Reading a nanobody interface on phosphoglycolate phosphatase, one change at a time

The target is phosphoglycolate phosphatase from Rhodobacterales, an enzyme that removes phosphate from phosphoglycolate; the chain shown may be one domain of it. The binder is a nanobody of 118 residues, counted straight along the chain rather than by an antibody numbering scheme.

Target sequence: MPVDAFLFDKDGTLFDFSETWNTWAADMLAQLSQGDAARAEAMAEAISFDLDQQSFRADSMVIAGTNGEVAAVLAPFVTQMKEAELERFLAQSAASAALSEAVPLADFLDGLLARGKVLGVMTNDAEVSAISQLERSGVLDRFAFVAGFDSGHGAKPDADPLLAFCAAAGVAPERTAMVGDSLHDLIAGAAAGMTRIGVLTGMAEHSDLAPHADVVLPHIGHIPDWLDR

Starting binder sequence: QVQLQESGGGLVQAGGSLRLSCAASGYSIEYFAMGWYRQAPGKEREFVAAITLDGSTYYADSVKGRFTISRDNAKNTVYLQMNSLKPEDTAVYYCAALDPFPSRRTYWGQGTQVTVSS

The two are predicted to dock like this:
């Protein structure tokens, strides 16, 4: 089916989830350790961050935890500030974390717009977070639709938020592609009658996505070539 | 664990005003983006307003120019000033705290009813 519109997931699709938070952690640990390599190593171990690989291990409490929990774990190593000051530092740095774009987003999205495609974002994150993150990346105005779990359309894996995009943008679901990095994206896409494009810039593996996708691409940057096939 | 309690709801005539408060306990709101949401009967909960850690504010199109969100970290409280109320503003209003960490946890209040009569 020809595709006139693309609906993107945010985390793991437009932005590389692991690269974003790995970069944040590396920078945060470097700042808090103040050049003490032994302290950096101890802090990294405490949060299951691999300094050699510059990446979180799968079981890191930072990925699933709260600011207060992480601050409590790190506080014994961060003697230059009180725990409340550490909590504030962590919250502020996380809120302002530089998002790692999966591709150079402005160029990619402008390329799709030049092909006459209508673009949207549907995330199970909060709408305000999506708007703030897309604004900081300079690409918010490329999207005709931006919705979170809290936008009044429900959440993936239900089709409802995907069908809300189609209604708002004036596009047919069968001429729309849902692009996502996780099962709930692809299940929602199937339920909405959309083309399902899986990408590998989230936590899921090809084998997880392939049974639920029309195609699995390494990242969204392969979409233009996919369109030309 | 942050706990949120809304107050200030009630019955008001169209064109009137209300000020909602959301008192937090158990943790400081300074670590969260804070938001107001609403749910009318038979509808999904929807975004109304948010204020980020850096003080930036965001509003749903349906309330822009009429509603104002603010926060007082010293009192551990978030406010929603609602002016020029319309019957379609009738809903249960919820306060939320949005964790900036990767888990993106959201903490919800119990809700307060706002009813706008014509």
């Amino acid at each position: 089916m020809p595709v006139d519109a693309f609906l993107f997931d945010k985390d793991g699709t437009l932005f590389d989830f692991s690269e974003t938070w790995n970069t944040w952690a590396a920078d945060m640990l470097a700042q808090l350790s103040q050049g003490d390599a032994a302290r950096a190593e101890a802090m990294a171990e405490a949060i299951s961050f691999d300094l050699d690989q510059q990446s979180f291990r799968a079981d890191s409490m930072v990925i699933a935890g709260t600011n207060g929990e992480v601050a409590a774990v790190l506080a014994p190593f961060v003697t230059q500030m009180k725990e409340a000051e550490l909590e504030r530092f962590l919250a502020q740095s996380a809120a302002s974390a530089a998002l790692s774009e999966a591709v150079p987003l402005a160029d990619f999205l402008d390329g799709l717009l030049a092909r006459g495609k209508v673009l949207g974002v549907m995330t199970n994150d909060a709408e305000v977070s999506a708007i703030s993150q897309l604004e900081r990346s300079g690409v918010l105005d490329r999207f005709a639709f931006v919705a979170g779990f809290d936008s009044g359309h429900g959440a993936k894996p239900d089709a409802d938020p995907l069908l809300a995009f189609c209604a708002a943008a004036g596009v047919a679901p069968e001429r729309t592609a849902m692009v996502g990095d996780s099962l709930h994206d692809l299940i929602a896409g199937a339920a909405a009658g959309m083309t399902r494009i899986g990408v590998l810039t989230g936590m899921a593996e090809h084998s997880d996505l392939a049974p639920h996708a029309d195609v699995v691409l390494p990242h969204i940057g392969h979409i233009p070539d996919w369109l030309d096939r | 664990q942050v706990q949120l309690q809304e107050s200030g709801g009630g019955l008001v005539q169209a064109g009137g005003s209300l000020r909602l408060s959301c008192a937090a306990s158990g943790y400081s709101i300074e670590y969260f983006a804070m938001g107001w949401y609403r749910q009318a009967p038979g509808k999904e909960r929807e975004f109304v307003a948010a204020i980020t850690l850096d003080g930036s504010t965001y509003y749903a199109d349906s309330v822009k120019g009429r509603f104002t969100i603010s926060r007082d970290n010293a009192k551990n409280t978030v406010y929603l000033q609602m002016n020029s109320l319309k019957p379609e503003d009738t809903a249960v209003y919820y306060c939320a705290a949005l964790d900036p960490f990767p888990s993106r946890r959201t903490y919800w209040g119990q809700g307060t009813q706002v009813t706008v009569s014509s």

Nothing described here has been made or tested in a laboratory; the structures and the effects on binding are all computed predictions.

The site combines helices and loops. Its greasy part includes the target's F17, W21, W24, V62, V70, L90 and several alanines, while E87, R88, D125 and E127 supply charge. In the starting model, binder F101 sits among W24, V70 and L90, and P102 rests on F17 and W21. Binder R104 pairs with D125, and E30 with R88. Each variant below is compared with the best design so far, called the parent.

Start with three mutations together: Y27→R, Y58→P and D99→N. Y27 hydrogen-bonds to E87 and to the backbone of G68, Y58 lies against V128, and D99 makes slight contact with T66 and N67. What happens when all three change? The modelled interface deteriorates badly, and the parent stays. The new side chains have no reliable modelled position, so their contacts can't be read. Losing the aromatic ring at 58 may contribute, but the three effects can't be separated.

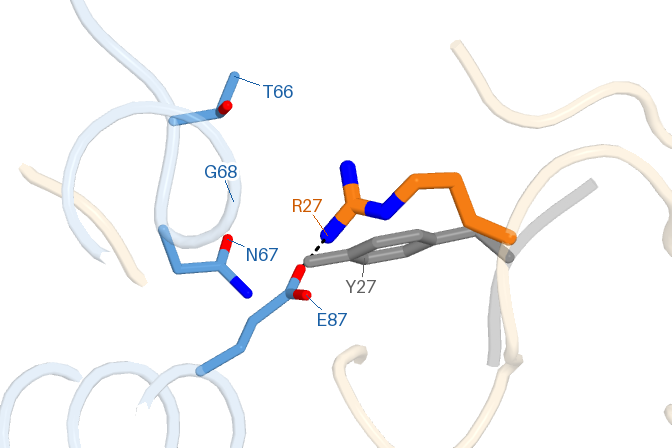
Close-up of Y27→R near the target's T66, N67, G68 and E87, with the old side chain in gray, the new one in orange and the target in blue. Each close-up shows one of several predicted models, with close polar atoms joined by dashes; a bond that most other predictions lack is treated as absent in the text.

Next, what if Y31→L + R105→V enter the parent? Y31 hydrogen-bonds to E87 and also touches R88 and A91; R105 hydrogen-bonds to the backbone of A64 and covers T66. Again there is a large deterioration in the modelled interface, and the variant is dropped. The model doesn't settle either new residue. Both replacements are greasy side chains that cannot hydrogen-bond, which probably hurts, though the share of each is unknown.

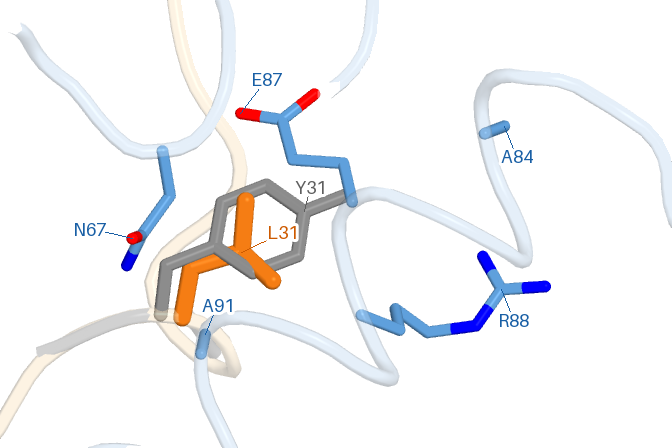
Close-up of Y31→L beside the target's N67, A84, E87, R88 and A91.

A33 has no steady contact with the target. Would a large aromatic residue there, A33→Y, find one? In this parent it does not: the modelled interface deteriorates, plainly though not drastically, and A33 is kept. Y33 gets no dependable placement. Tyrosine is far bulkier than alanine, and this parent may not accommodate it.

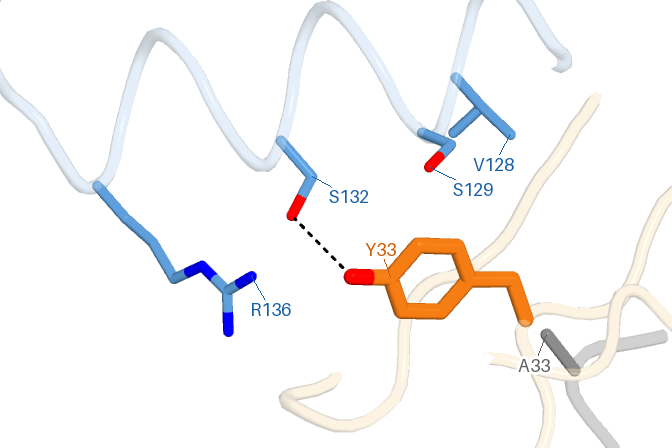
Close-up of A33→Y with the target's V128, S129, S132 and R136.

Now take D99 alone, with its light touch on T66 and N67. Does D99→Q, which swaps a charged side chain for a longer neutral one, matter? Very much: the modelled interface becomes far worse, and D99 remains. Such slight contacts don't account for so large a drop, and the position of Q99 is uncertain. The lost negative charge is one possible reason.

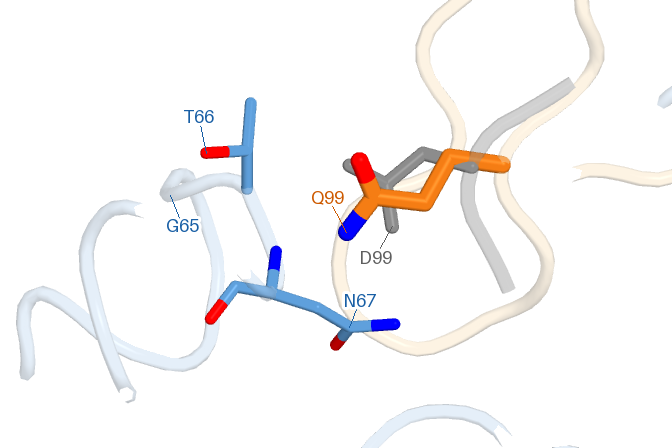
Close-up of D99→Q near the target's G65, T66 and N67.

What do two lysines do in the same loop, as S103→K + R105→K? The backbone of S103 hydrogen-bonds to the backbone of I63, and the residue rests on A64; R105 holds the backbone of A64 and lies on T66. The answer is another steep deterioration of the modelled interface, so the parent is unchanged. Neither lysine is placed with confidence. Since R105→K keeps the positive charge, the bulk and charge added at 103 may be the larger problem, but the pair doesn't prove it.

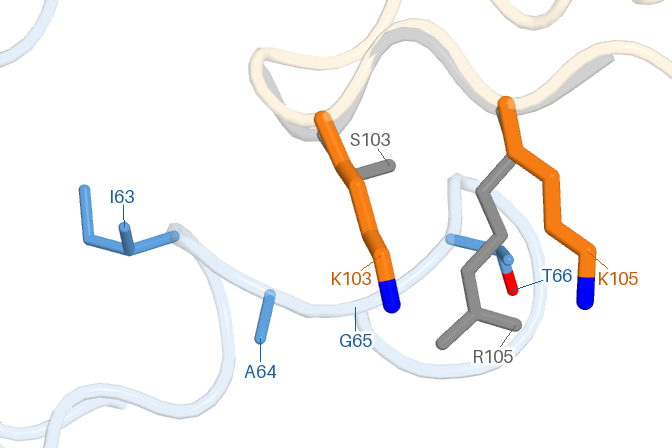
Close-up of S103→K and R105→K around the target's I63, A64, G65 and T66.

Consider Y58→E + P102→Q + R104→L. Y58 touches V128, P102 covers F17 and W21, and R104 forms a salt bridge with D125 while sitting near the like-charged K10. Can the site take all three? The modelled interface deteriorates sharply, and none is carried forward. No trustworthy contacts emerge for the new residues. Leucine cannot replace arginine's charge opposite D125, a likely part of the loss, though not an isolated one.

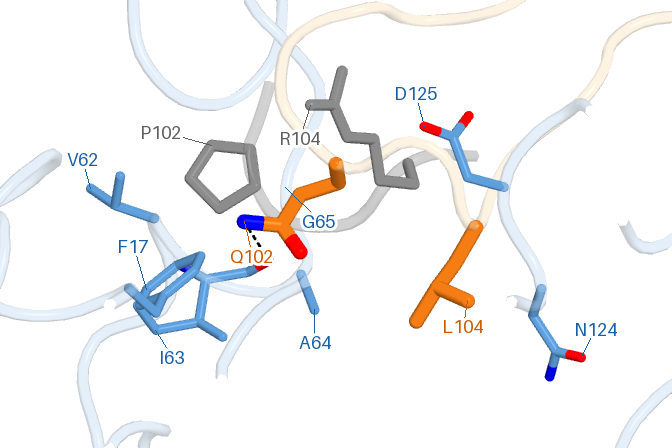
Close-up of P102→Q and R104→L by the target's F17, V62, I63, A64, G65, N124 and D125.

Return to position 31, this time alone. Y31 bonds to E87 and lies on E87, R88 and A91. Is Y31→N, a smaller polar residue, a gain or a loss? The modelled interface improves, and N31 joins the parent. N31 keeps contact with R88 and A91 but gives up E87, and Y27 loses its hydrogen bonds to E87 and G68. Elsewhere E30 now packs against R88, L53 reaches A95 and D99 settles on T66. Those small gains may outweigh the lost bonds, but the contacts alone don't make that certain.

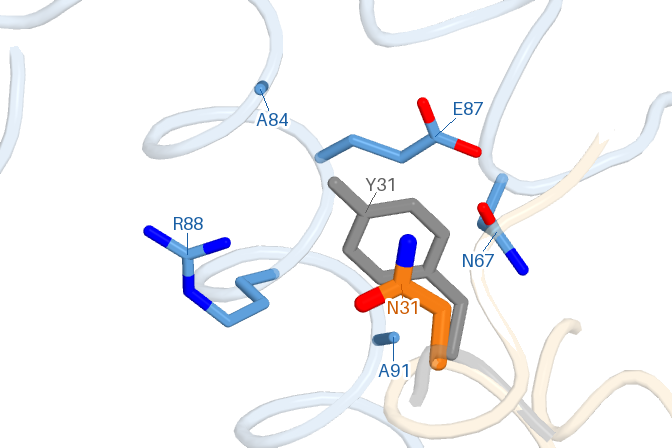
Close-up of Y31→N among the target's N67, A84, E87, R88 and A91.

With N31 touching R88 and A91, and L98 touching A126, what does N31→F + L98→I do? The modelled interface improves again, and both mutations are carried forward. F31 lies on E87 and R88, while I98 has no steady contact. Y27 regains its hydrogen bond to E87, and P102 adds I63; E30 loses its packing on R88. R104 is also no longer listed close to K10, and less repulsion between like charges may help. The two mutations can't be credited separately.

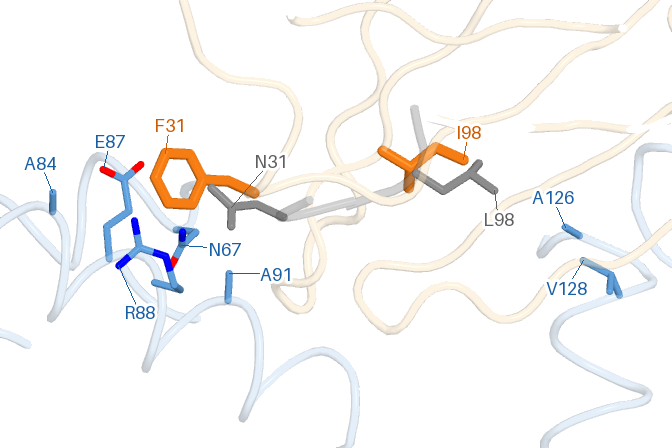
Close-up of N31→F and L98→I with the target's N67, A84, E87, R88, A91, A126 and V128.

Could the parent take F31→I + L53→P? F31 covers E87 and R88, and L53 covers A91 and Q92. The modelled interface deteriorates greatly, and the parent is retained. I31 moves to R88 and A91, but P53 has no steady contact, and Y27 again loses its bond to E87. New packing by A50 on V128, R104 on D125 and W108 on F149 does not compensate. The greasy contact lost at 53 is a plausible cause, not a proven one.

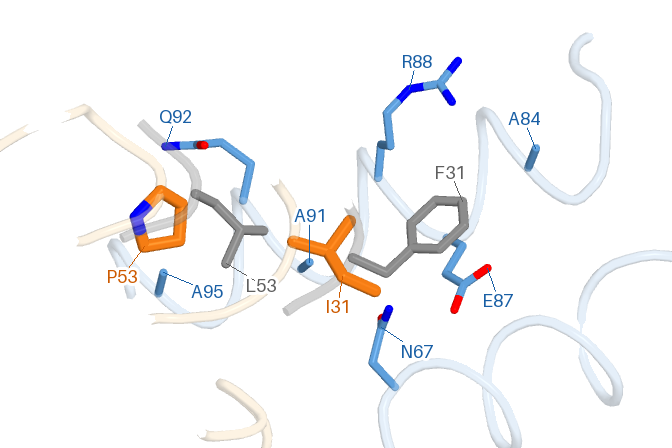
Close-up of F31→I and L53→P near the target's N67, A84, E87, R88, A91, Q92 and A95.

Y27 now bonds to and packs on E87, L53 covers A91 and Q92, and Y58 meets V128. What follows from Y27→D + L53→Q + Y58→D? The modelled interface deteriorates, and the variant is set aside. D27 sits near E87 and D58 near E127, so repulsion between negative charges is a likely factor. Q53 touches only A95, and F47 loses its contacts with D150. A50 gains V128 and R104 gains packing on D125, without rescuing the result.

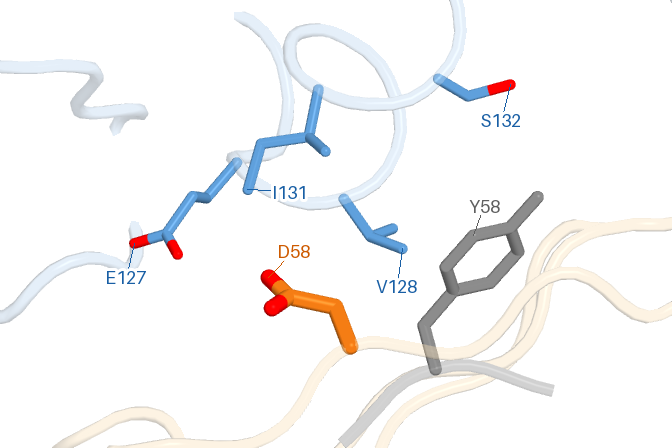
Close-up of Y58→D facing the target's E127, V128, I131 and S132.

Y107 only grazes T66. Does the single mutation Y107→Q make a difference? It does, and a large one: the modelled interface deteriorates severely, and Y107 stays. Q107 has no clear placement, and the parent's faint contact doesn't explain the size of the effect. Glutamine lacks the aromatic ring, which may matter within the binder itself.

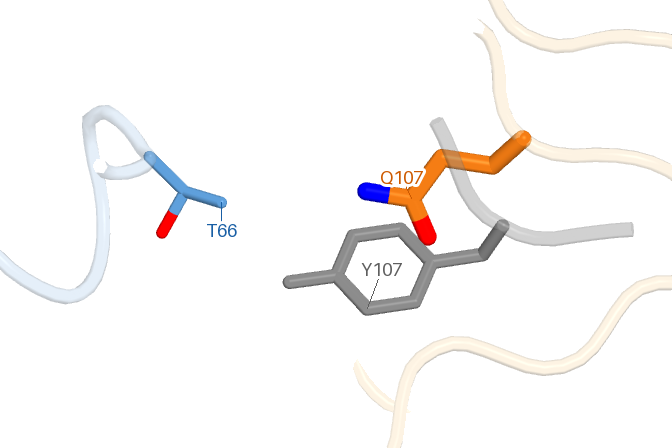
Close-up of Y107→Q beside the target's T66.

How does the parent respond to F31→Y + P100→W? F31 touches E87 and R88; P100 lies on A91 and A95. The modelled interface falls far below the parent's, which is kept. The model leaves both new residues unresolved. Tryptophan is much larger than proline and may be too bulky against those alanines, but the change at 31 came with it.

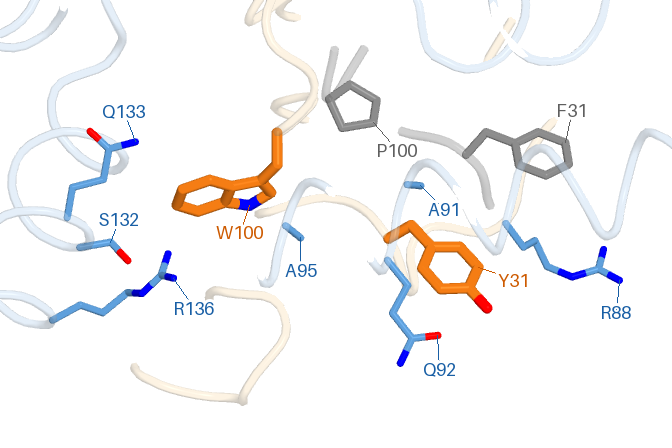
Close-up of P100→W and F31→Y around the target's R88, A91, Q92, A95, S132, Q133 and R136.

Three neighbors change next: F31→N + F32→Y + A33→Y. F31 touches E87 and R88, while F32 and A33 have no steady contact. What does this set do? The modelled interface improves, and all three mutations enter the parent. N31 rests on A91, Y32 still touches nothing steadily, and Y33 now packs on V128. A50 also reaches V128, Y58 reaches I131, and F47 shifts from V128 to E127, while Y27 loses E87. The new aromatic contact at 33 may help, but no variant isolates it.

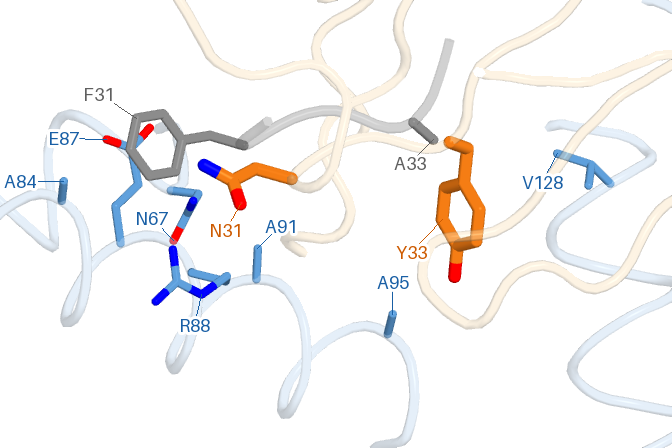
Close-up of F31→N and A33→Y with the target's N67, A84, E87, R88, A91, A95 and V128.

What about Y27→F + F101→D + R104→K? Y27 now has no steady contact. F101 packs on W24, V62, T66, N67, V70, L90 and A94; R104 bridges to D125 and hydrogen-bonds to S129, with K10 close by. The modelled interface deteriorates drastically, and the parent stands. None of the new residues can be placed reliably. A charged aspartate suits a mostly greasy pocket poorly, making F101→D the likeliest culprit, though an untested one.

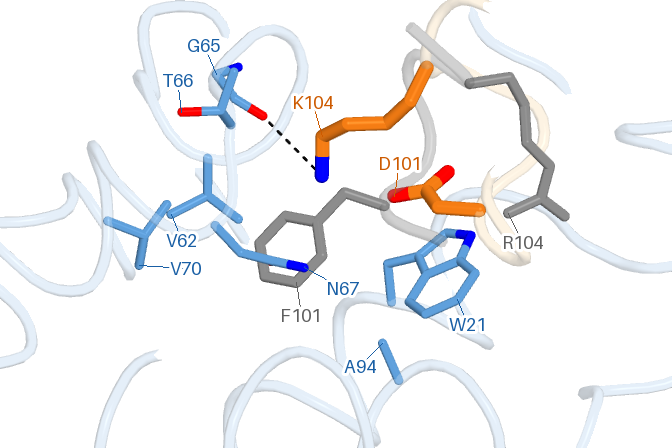
Close-up of F101→D and R104→K by the target's W21, V62, G65, T66, N67, V70 and A94.

Finally, Y58 packs on V128 and I131 and hydrogen-bonds to E135, and P100 lies on A91 and A95. Does Y58→W + P100→S do better? No, the modelled interface deteriorates, and the parent remains. W58 touches V128 and S132 but loses the bond to E135, a possible reason for the decline. S100 bonds to the backbone of A91 and touches A94 and A95. R105 and W108 gain contacts too, while F47 loses E127, so the balance is not obvious from contacts alone.

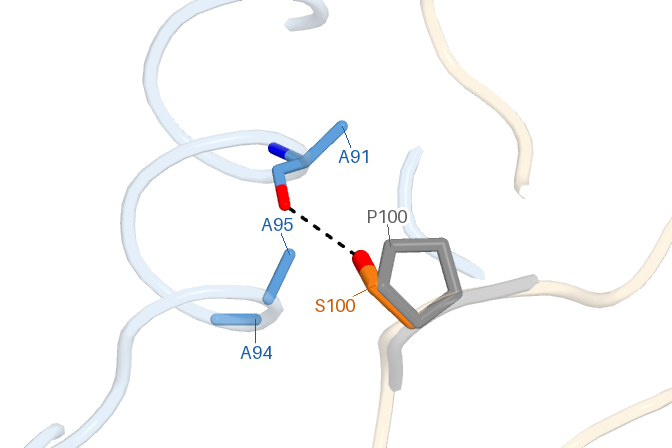
Close-up of P100→S near the target's A91, A94 and A95.

The best design is therefore the parent that carries N31, Y32, Y33 and I98. Its modelled interface is far better than the starting one.

Final binder sequence: QVQLQESGGGLVQAGGSLRLSCAASGYSIENYYMGWYRQAPGKEREFVAAITLDGSTYYADSVKGRFTISRDNAKNTVYLQMNSLKPEDTAVYYCAAIDPFPSRRTYWGQGTQVTVSS

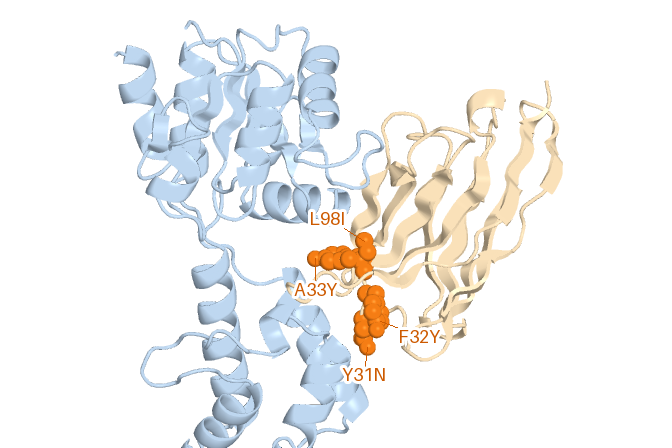
The whole final complex, with the target in pale blue, the binder in pale orange and the side chains that differ from the start as orange spheres.

What does this target want from a binder? The predictions favor a third loop that fills the greasy site: F101 among W24, V62, V70 and L90, P102 on F17, W21 and I63, and P100 on the alanines. Each replacement tried at these positions failed, but always alongside other mutations. The same doubt applies to keeping a positive charge at 104 opposite D125, a small residue at 103 and arginine at 105.

The firmest single-mutation lessons are to keep D99 and Y107, even though their contacts in the parents tested looked slight. Around the edge, a greasy L53 and a tyrosine at 58, able both to pack and to hydrogen-bond, look preferable to the alternatives tried, again without isolated proof.

Position 31 depends on its surroundings. Asparagine beats tyrosine in a clean comparison, yet phenylalanine and then asparagine again each appear in improved combinations. Y33 likewise fails in the first parent and is accepted later with N31 and Y32. What to avoid, then, is negative charge near E87 and E127 or in the greasy pocket, and the assumption that a faint contact marks a residue as free to change.